Interviewer: A phenylalanine sits on a loop of our target, an archaeal nucleoside diphosphate kinase, facing a small helical binder.

The target is MEKTLVLIKPDAMVKELAGHIITDLYKTGLRMIGLKLVNIQRELAEQHYSEHREKPFFEELIKHITGELHNQENVIAIVYEGEDAVKKVRELAGKTHPEEASTKTIRGKYGRMHSKTNCFENVIHASDSPESAEREIKLWFEDKEIID

The starting binder is SIENRLYAVADEILKEQKKMRGLSDEYVDELREFLYKYAKELVEEEGEYMSDDELIKFFIDFMQEFFETLFN

This is the structural model for those sequences.
């Protein structure tokens, strides 16, 4: 059965959005088979973002996910299981993605966040492929922490 | 100066991000410090090879990738 990883990131934790996000994720009908509160060490953050290691913003990504910039030490990691789990979670996250605005503004060019969209759309990480999900789950969870 | 123009663009985008995501003043200040440093380095390293308009576009594209990665 396909699995996917969700991270509720420090900015969502500070805004006290974790309950809202988990409630929305249950609407997928997927099974929650792993859940933990994680104090993120730098090494884990570096492995999570390893594909961006050479980007000029790499260190800012590390500061964000480790909670340095939000004075928030912990994130919630969740594993969901079910048919098309990766796609279903990404589609839920994508439903909060803004429509394009006017191409004449910086805000319009990079997205539209206002209309019927709530404020959750960029505060979670969701695995973007089954291959990424497999890697990320092994990174964030030990086998014994997954309930099969 | 081109540096000041890049700073102004960063400030405008940060104002929008702050409002949209409810960011604290402290977090916005950290992001601003990073973006200003990057803008200054960009001008120093590429200013002889790129027009002002090219530098602005490059910086906007950089910020787009950064914020999409940071908040996704």
């Amino acid at each position: 059965m396909e699995k996917t990883l969700v991270l509720i990131k420090p900015d969502a934790m500070v805004k006290e959005l974790a309950g809202h996000i988990i409630t929305d994720l249950y609407k997928t009908g997927l099974r929650m088979i792993g859940l933990k509160l994680v104090n993120i060490q730098r090494e884990l953050a570096e492995q999570h973002y390893s594909e961006h290691r050479e980007k000029p913003f790499f260190e800012e990504l590390i500061k964000h996910i480790t909670g340095e910039l939000h004075n928030q030490e912990n994130v919630i990691a969740i594993v969901y299981e079910g048919e098309d789990a990766v796609k279903k979670v990404r589609e839920l996250a994508g439903k909060t993605h803004p429509e394009e605005a006017s191409t004449k503004t910086i805000r319009g060019k990079y997205g539209r966040m206002h209309s019927k969209t709530n404020c959750f759309e960029n505060v979670i990480h969701a695995s973007d492929s089954p291959e990424s999900a497999e890697r990320e789950i092994k990174l964030w969870f030990e086998d014994k922490e997954i309930i099969d | 100066s081109i540096e000041n123009r890049l700073y102004a663009v960063a400030d405008e985008i940060l104002k929008e991000q702050k409002k949209m995501r409810g960011l604290s003043d402290e977090y916005v200040d950290e992001l601003r410090e990073f973006l200003y440093k990057y803008a200054k380095e960009l001008v120093e390293e590429e200013g002889e090879y790129m027009s002002d308009d090219e530098l602005i576009k490059f910086f906007i594209d950089f910020m787009q990738e950064f914020f999409e990665t940071l908040f996704n």

How do they meet?

Designer: That phenylalanine, F57, touches binder residues F34, F62, E65, F66 and T69. The binder's second and third helices make most contacts, and its tail reaches target K9. Every structure and binding effect here is computed, not measured.

Interviewer: Our mutations are all in the binder. How does the mutant with Y27->R, F66->A and F71->I fare against the start?

Designer: Far worse, by prediction. Originally, Y27 hydrogen-bonds to target H64 and lies against L69 and H70, F66 covers target F57 and E60, and F71 touches target N122. Three aromatic rings go at once and no reliable pose remains, so I can't single out a cause.

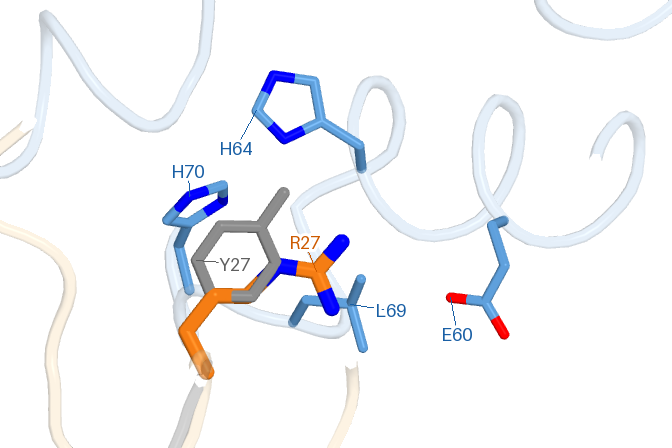
Y27->R is overlaid on the earlier pose near target H64, L69 and H70, with the old side chain gray, the new one orange and target residues blue. The close-ups each come from a single predicted structure, whose polar contacts are dashed; the text counts only contacts that most of the models share.

Interviewer: Does binding survive Y27->L with F66->W intact?

Designer: No, it is predicted to weaken. Leucine cannot make tyrosine's hydrogen bond to target H64, and tryptophan may be too bulky beside target F57. Both are inferences, since the placement is uncertain.

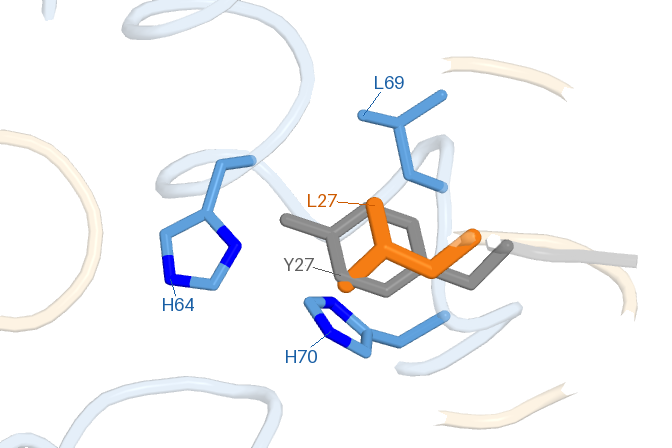
Y27->L is overlaid on the earlier pose beside target H64, L69 and H70.

Interviewer: In what direction, if any, would E30->N with Q64->N move binding?

Designer: It stays about put in the model. Binder N30, in the second helix, touches target L69 as the glutamate does, and position 64, in the third, has no lasting contact either way. Small gains against target L61 and Y49 bring no clear benefit, so the start remains the current lead.

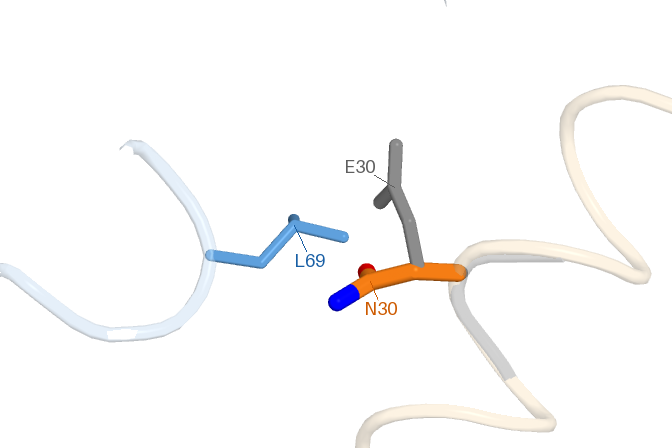
E30->N appears beside target L69, with the old binder overlaid on the new pose.

Interviewer: Would Y27->S with E65->H bind weaker than the current lead, or stronger?

Designer: Weaker, the prediction says, with no dependable pose. Serine is probably too short to reach tyrosine's partners, and mostly neutral histidine is a poor substitute in binder E65's salt bridge with target K55.

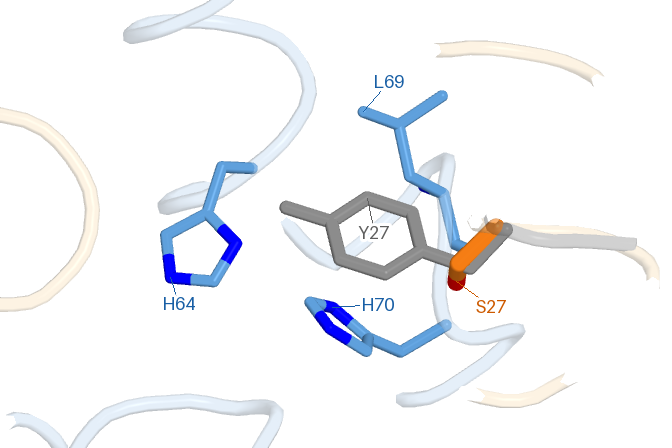
Y27->S is overlaid on the earlier pose near target H64, L69 and H70.

Interviewer: Do E16->F, F66->W and F71->L compromise recognition of the target?

Designer: Yes, predicted recognition suffers badly. E16, in the first helix, has no stable contact to lose, which casts suspicion on replacing the phenylalanines facing target F57 and N122. The new complex is too uncertain to confirm that.

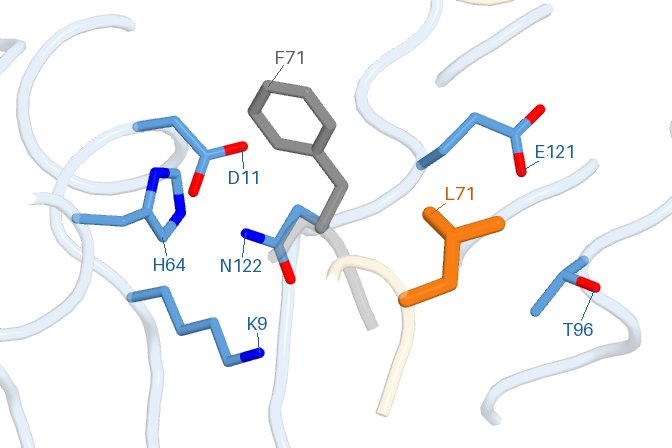
F71->L is shown with target K9, H64, E121 and N122.

Interviewer: What consequence do M20->N, E30->S and T69->V have for binding?

Designer: Computed binding becomes stronger, and this mutant becomes the current lead. Binder V69 keeps threonine's contacts with target H52, F57 and L61 and adds Y49; swapping a hydroxyl for a methyl plausibly suits that largely nonpolar pocket. Binder N20 hydrogen-bonds to target E99, where methionine only grazes M113, and binder S30 trades target L69 for a hydrogen bond to K63. Any of the three could contribute.

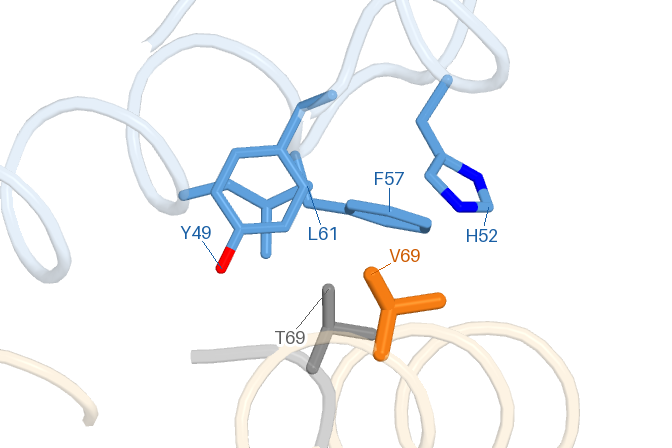
T69->V is shown among target Y49, H52, F57 and L61.

Interviewer: How does the mutant with R21->M, L31->D and F62->V compare with the current lead?

Designer: It fares better in the prediction and takes over. The binder shifts, and its residue 21 leaves target T96 and P98 for N122. Binder D31 turns a glancing contact with target H64 into a hydrogen bond and also bonds to the backbone of F120, despite the like charge of E60 nearby. Binder V62 still touches target P56 and F57. The first helix settles against target F120 while losing E99, so the gain may belong to the whole rearrangement.

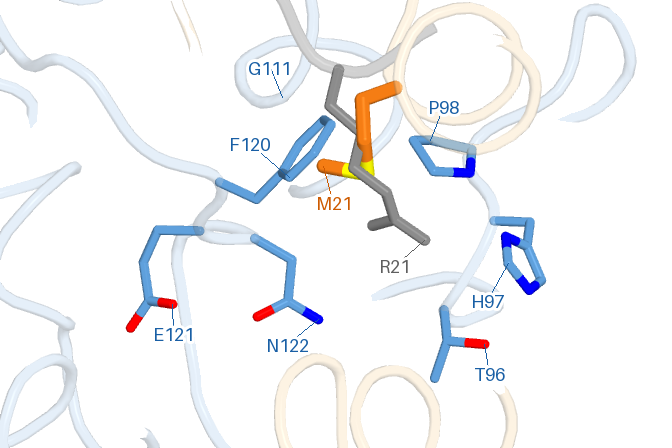
R21->M is shown with target T96, P98, F120 and N122.

Interviewer: Does binding come through E26->D, S30->M and F66->M intact?

Designer: No, modelled binding weakens. Binder M66 keeps target F57 and E60 but loses L61, perhaps because a flexible chain fills the space less well than a ring. Binder M30 touches target L69 instead of bonding to the backbone of N118, and its neighbor D31 loses target F120. Position 26 gives up only a brush with target H114.

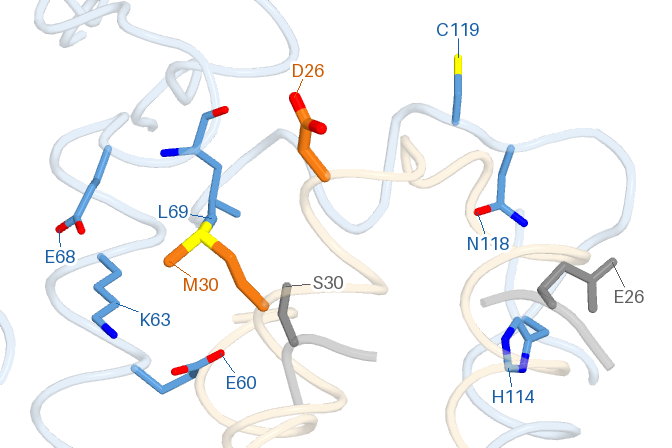
S30->M and E26->D are shown with target L69, H114 and N118.

Interviewer: Which way, if any, would Y27->N, F67->V and F71->Q move binding?

Designer: Downward, as computed. In the current lead, F71 rests against target F120, E121 and N122; glutamine keeps only a backbone hydrogen bond to R107. Binder N27 loses tyrosine's contact with target N118, while binder V67 still reaches target F120. The pose shifts, and the fresh contacts with F120 apparently don't repay the losses.

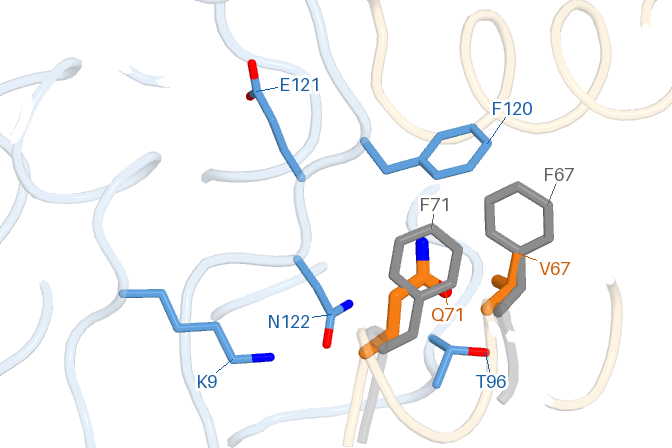
F71->Q and F67->V are shown with target F120, E121 and N122.

Interviewer: Would E26->Q, F66->T and F71->L bind weaker or stronger?

Designer: Much weaker, the model suggests, and it finds no convincing placement. E26 hardly touches the target, so the likelier problem is losing both rings. Threonine in particular offers little surface to cover target F57 and L61.

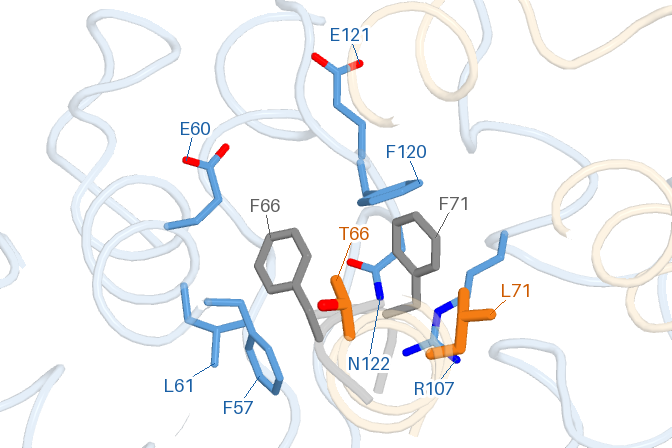
F71->L and F66->T are shown with target F57, L61, F120 and N122.

Interviewer: Does L70->Y with F71->Y compromise recognition?

Designer: Yes, severely in the prediction. Binder Y70 keeps leucine's contacts and adds packing against target K9 and I65. Binder Y71 loses target R107 and E121, and binder D31 loses its bond to target F120. Those changes don't readily explain so large a drop, though the bigger side chains may crowd the site.

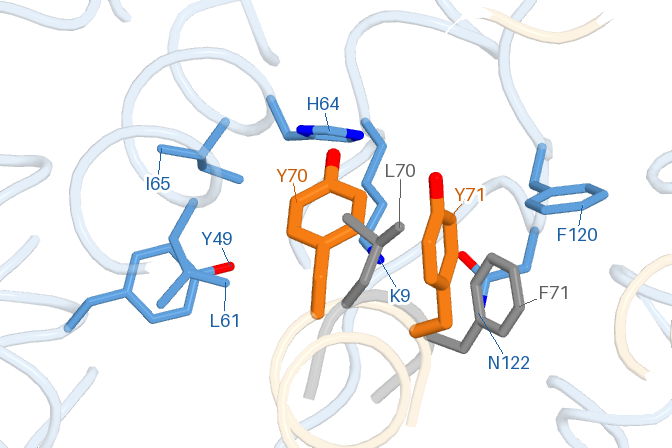
L70->Y and F71->Y are shown with target K9, L61, I65 and N122.

Interviewer: What do E26->Y, F66->K and F67->V do to binding?

Designer: Predicted binding becomes far weaker, with no trustworthy pose. Lysine would bring a charge against target F57 and L61, a likely cost even with E60 nearby. Binder position 67 also loses the ring that meets target F120.

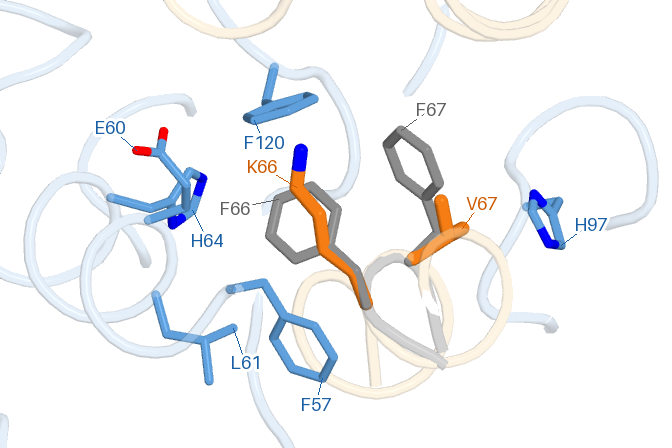
F66->K and F67->V are shown with target F57, E60, L61 and F120.

Interviewer: How does the mutant carrying E26->L, F66->R and N72->T fare?

Designer: Far worse than the current lead, computationally. The binder's terminal N72 hydrogen-bonds to target R90 and D128, which the shorter threonine may not manage, and arginine again puts a charge at position 66. With the pose unresolved, neither explanation is secure.

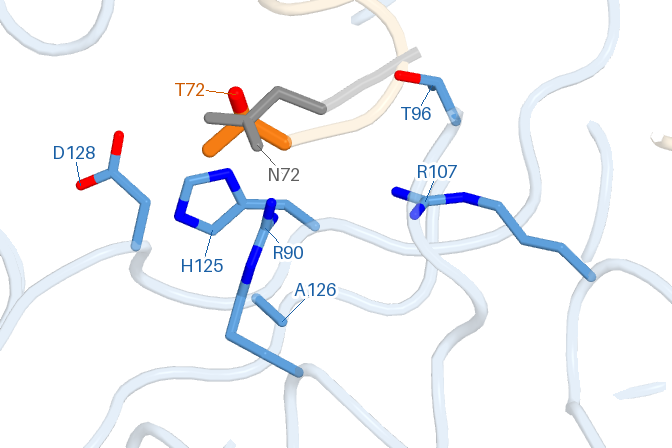
N72->T is shown with target R90, H125, A126 and D128.

Interviewer: Does binding survive I13->F with Y27->E?

Designer: Yes, and it is predicted to improve, making this the current lead. The binder shifts again. Residue 27 leaves target N118, hydrogen-bonds to H64 and H70, and lies against L69. A carboxylate can accept bonds from both histidines, which may outweigh repulsion from target D11. In the first helix, F13 reaches target I106 where isoleucine has no steady partner, while several contacts with target F120 disappear. I can't divide the credit between the mutations.

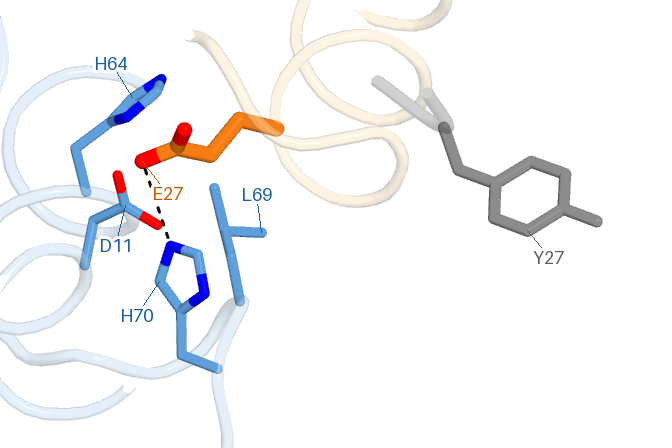
Y27->E appears with target D11, H64, L69 and H70, with the old binder overlaid on the new pose.

Interviewer: In what direction would N20->M, F66->M and F67->M take binding?

Designer: Sharply downward in the model. Binder N20 now hydrogen-bonds to target Y110 and, through its backbone, N118; methionine loses both and only skims N122. Binder M66 again misses target L61, and position 67 loses a faint contact with target M113.

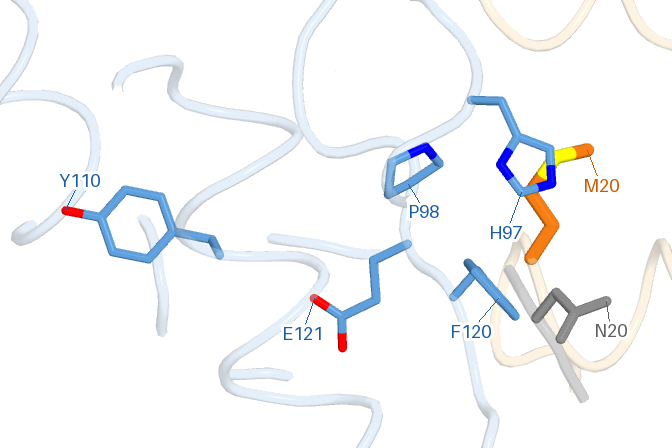
N20->M is shown with target Y110, F120 and E121.

Interviewer: Would E26->L, F34->M and L70->D bind weaker than the current lead, or stronger?

Designer: Far weaker is the expectation, with no reliable pose. L70 nestles against target L61 and H64, where burying an aspartate should be costly. Methionine also removes the second-helix ring lying across target P56, F57 and E60. E26 has only a slight contact to lose.

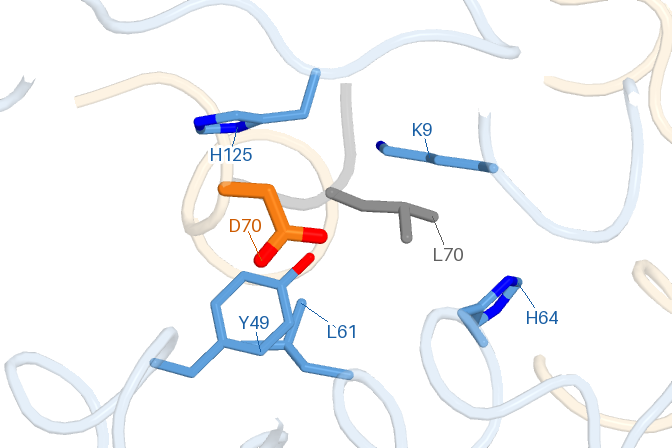
L70->D is overlaid on the earlier pose among target K9, L61 and H64.

Interviewer: Do Y7->K, E54->Q and Q64->N compromise recognition?

Designer: Yes, predicted recognition declines. Positions 7 and 54 have no lasting target contact before or after. Binder Q64, however, now hydrogen-bonds to the backbone of target K104 and touches T105 and K109. Asparagine, one carbon shorter, loses all that, and binder F13, V62 and E68 lose contacts too. The same mutation looks harmless in the starting design, so its cost probably depends on the pose.

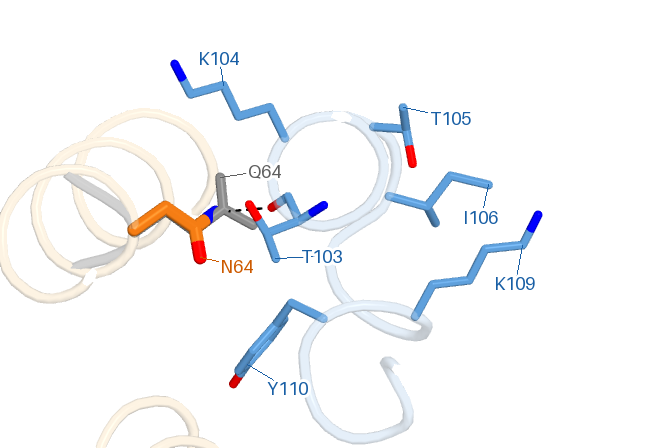
Q64->N is shown with target K104, T105 and K109.

Interviewer: What consequence do E16->M, F66->L and E68->A have?

Designer: Computed binding becomes much weaker. Alanine removes binder E68's salt bridge with target K109, and binder L66 keeps target F57 but loses E60 and L61. Position 16 stays uninvolved. The pose shifts, and binder F13, M21 and V62 also shed contacts.

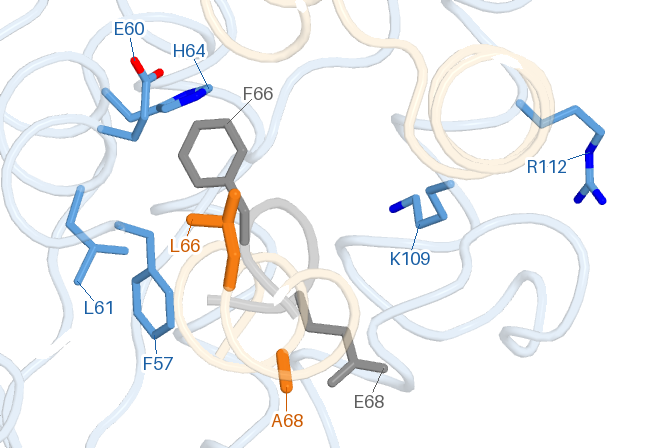
F66->L and E68->A are shown with target F57, E60, L61 and K109.

Interviewer: Which design comes out best overall?

Designer: The one carrying I13->F, M20->N, R21->M, Y27->E, E30->S, L31->D, F62->V and T69->V. It is predicted to bind far better than the start, with a confidently modelled interface.

Its sequence is SIENRLYAVADEFLKEQKKNMGLSDEEVDSDREFLYKYAKELVEEEGEYMSDDELIKFFIDVMQEFFEVLFN

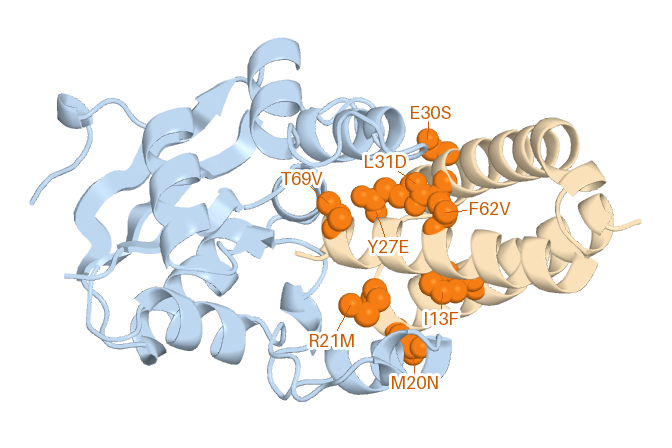
The final complex shows the target in pale blue and the binder in pale orange, with side chains that differ from the start as orange spheres.

Interviewer: So what does this target want from a binder?

Designer: The predictions favor a nonpolar core around target F57 and L61: phenylalanines at binder 34 and 66, valine at 69 and leucine at 70, with valine sufficient at 62. They also favor keeping binder F71 against target N122. Every mutant replacing F66 or F71 falls behind, though always with other mutations present.

Around that core, they favor polar groups that reach a partner. Binder E27 and D31 meet target H64, with E27 also bonding to H70. Binder E65 and E68 pair with target K55 and K109, while binder N20, S30, Q64 and N72 bond to target Y110, E60, K104 and R90 respectively. Binder F13 and M21 add packing against target I106 and E121.

They argue against charges in the core, smaller or larger substitutes at binder 66, tyrosines at 70 and 71 together, and shortening a polar side chain once it has a partner.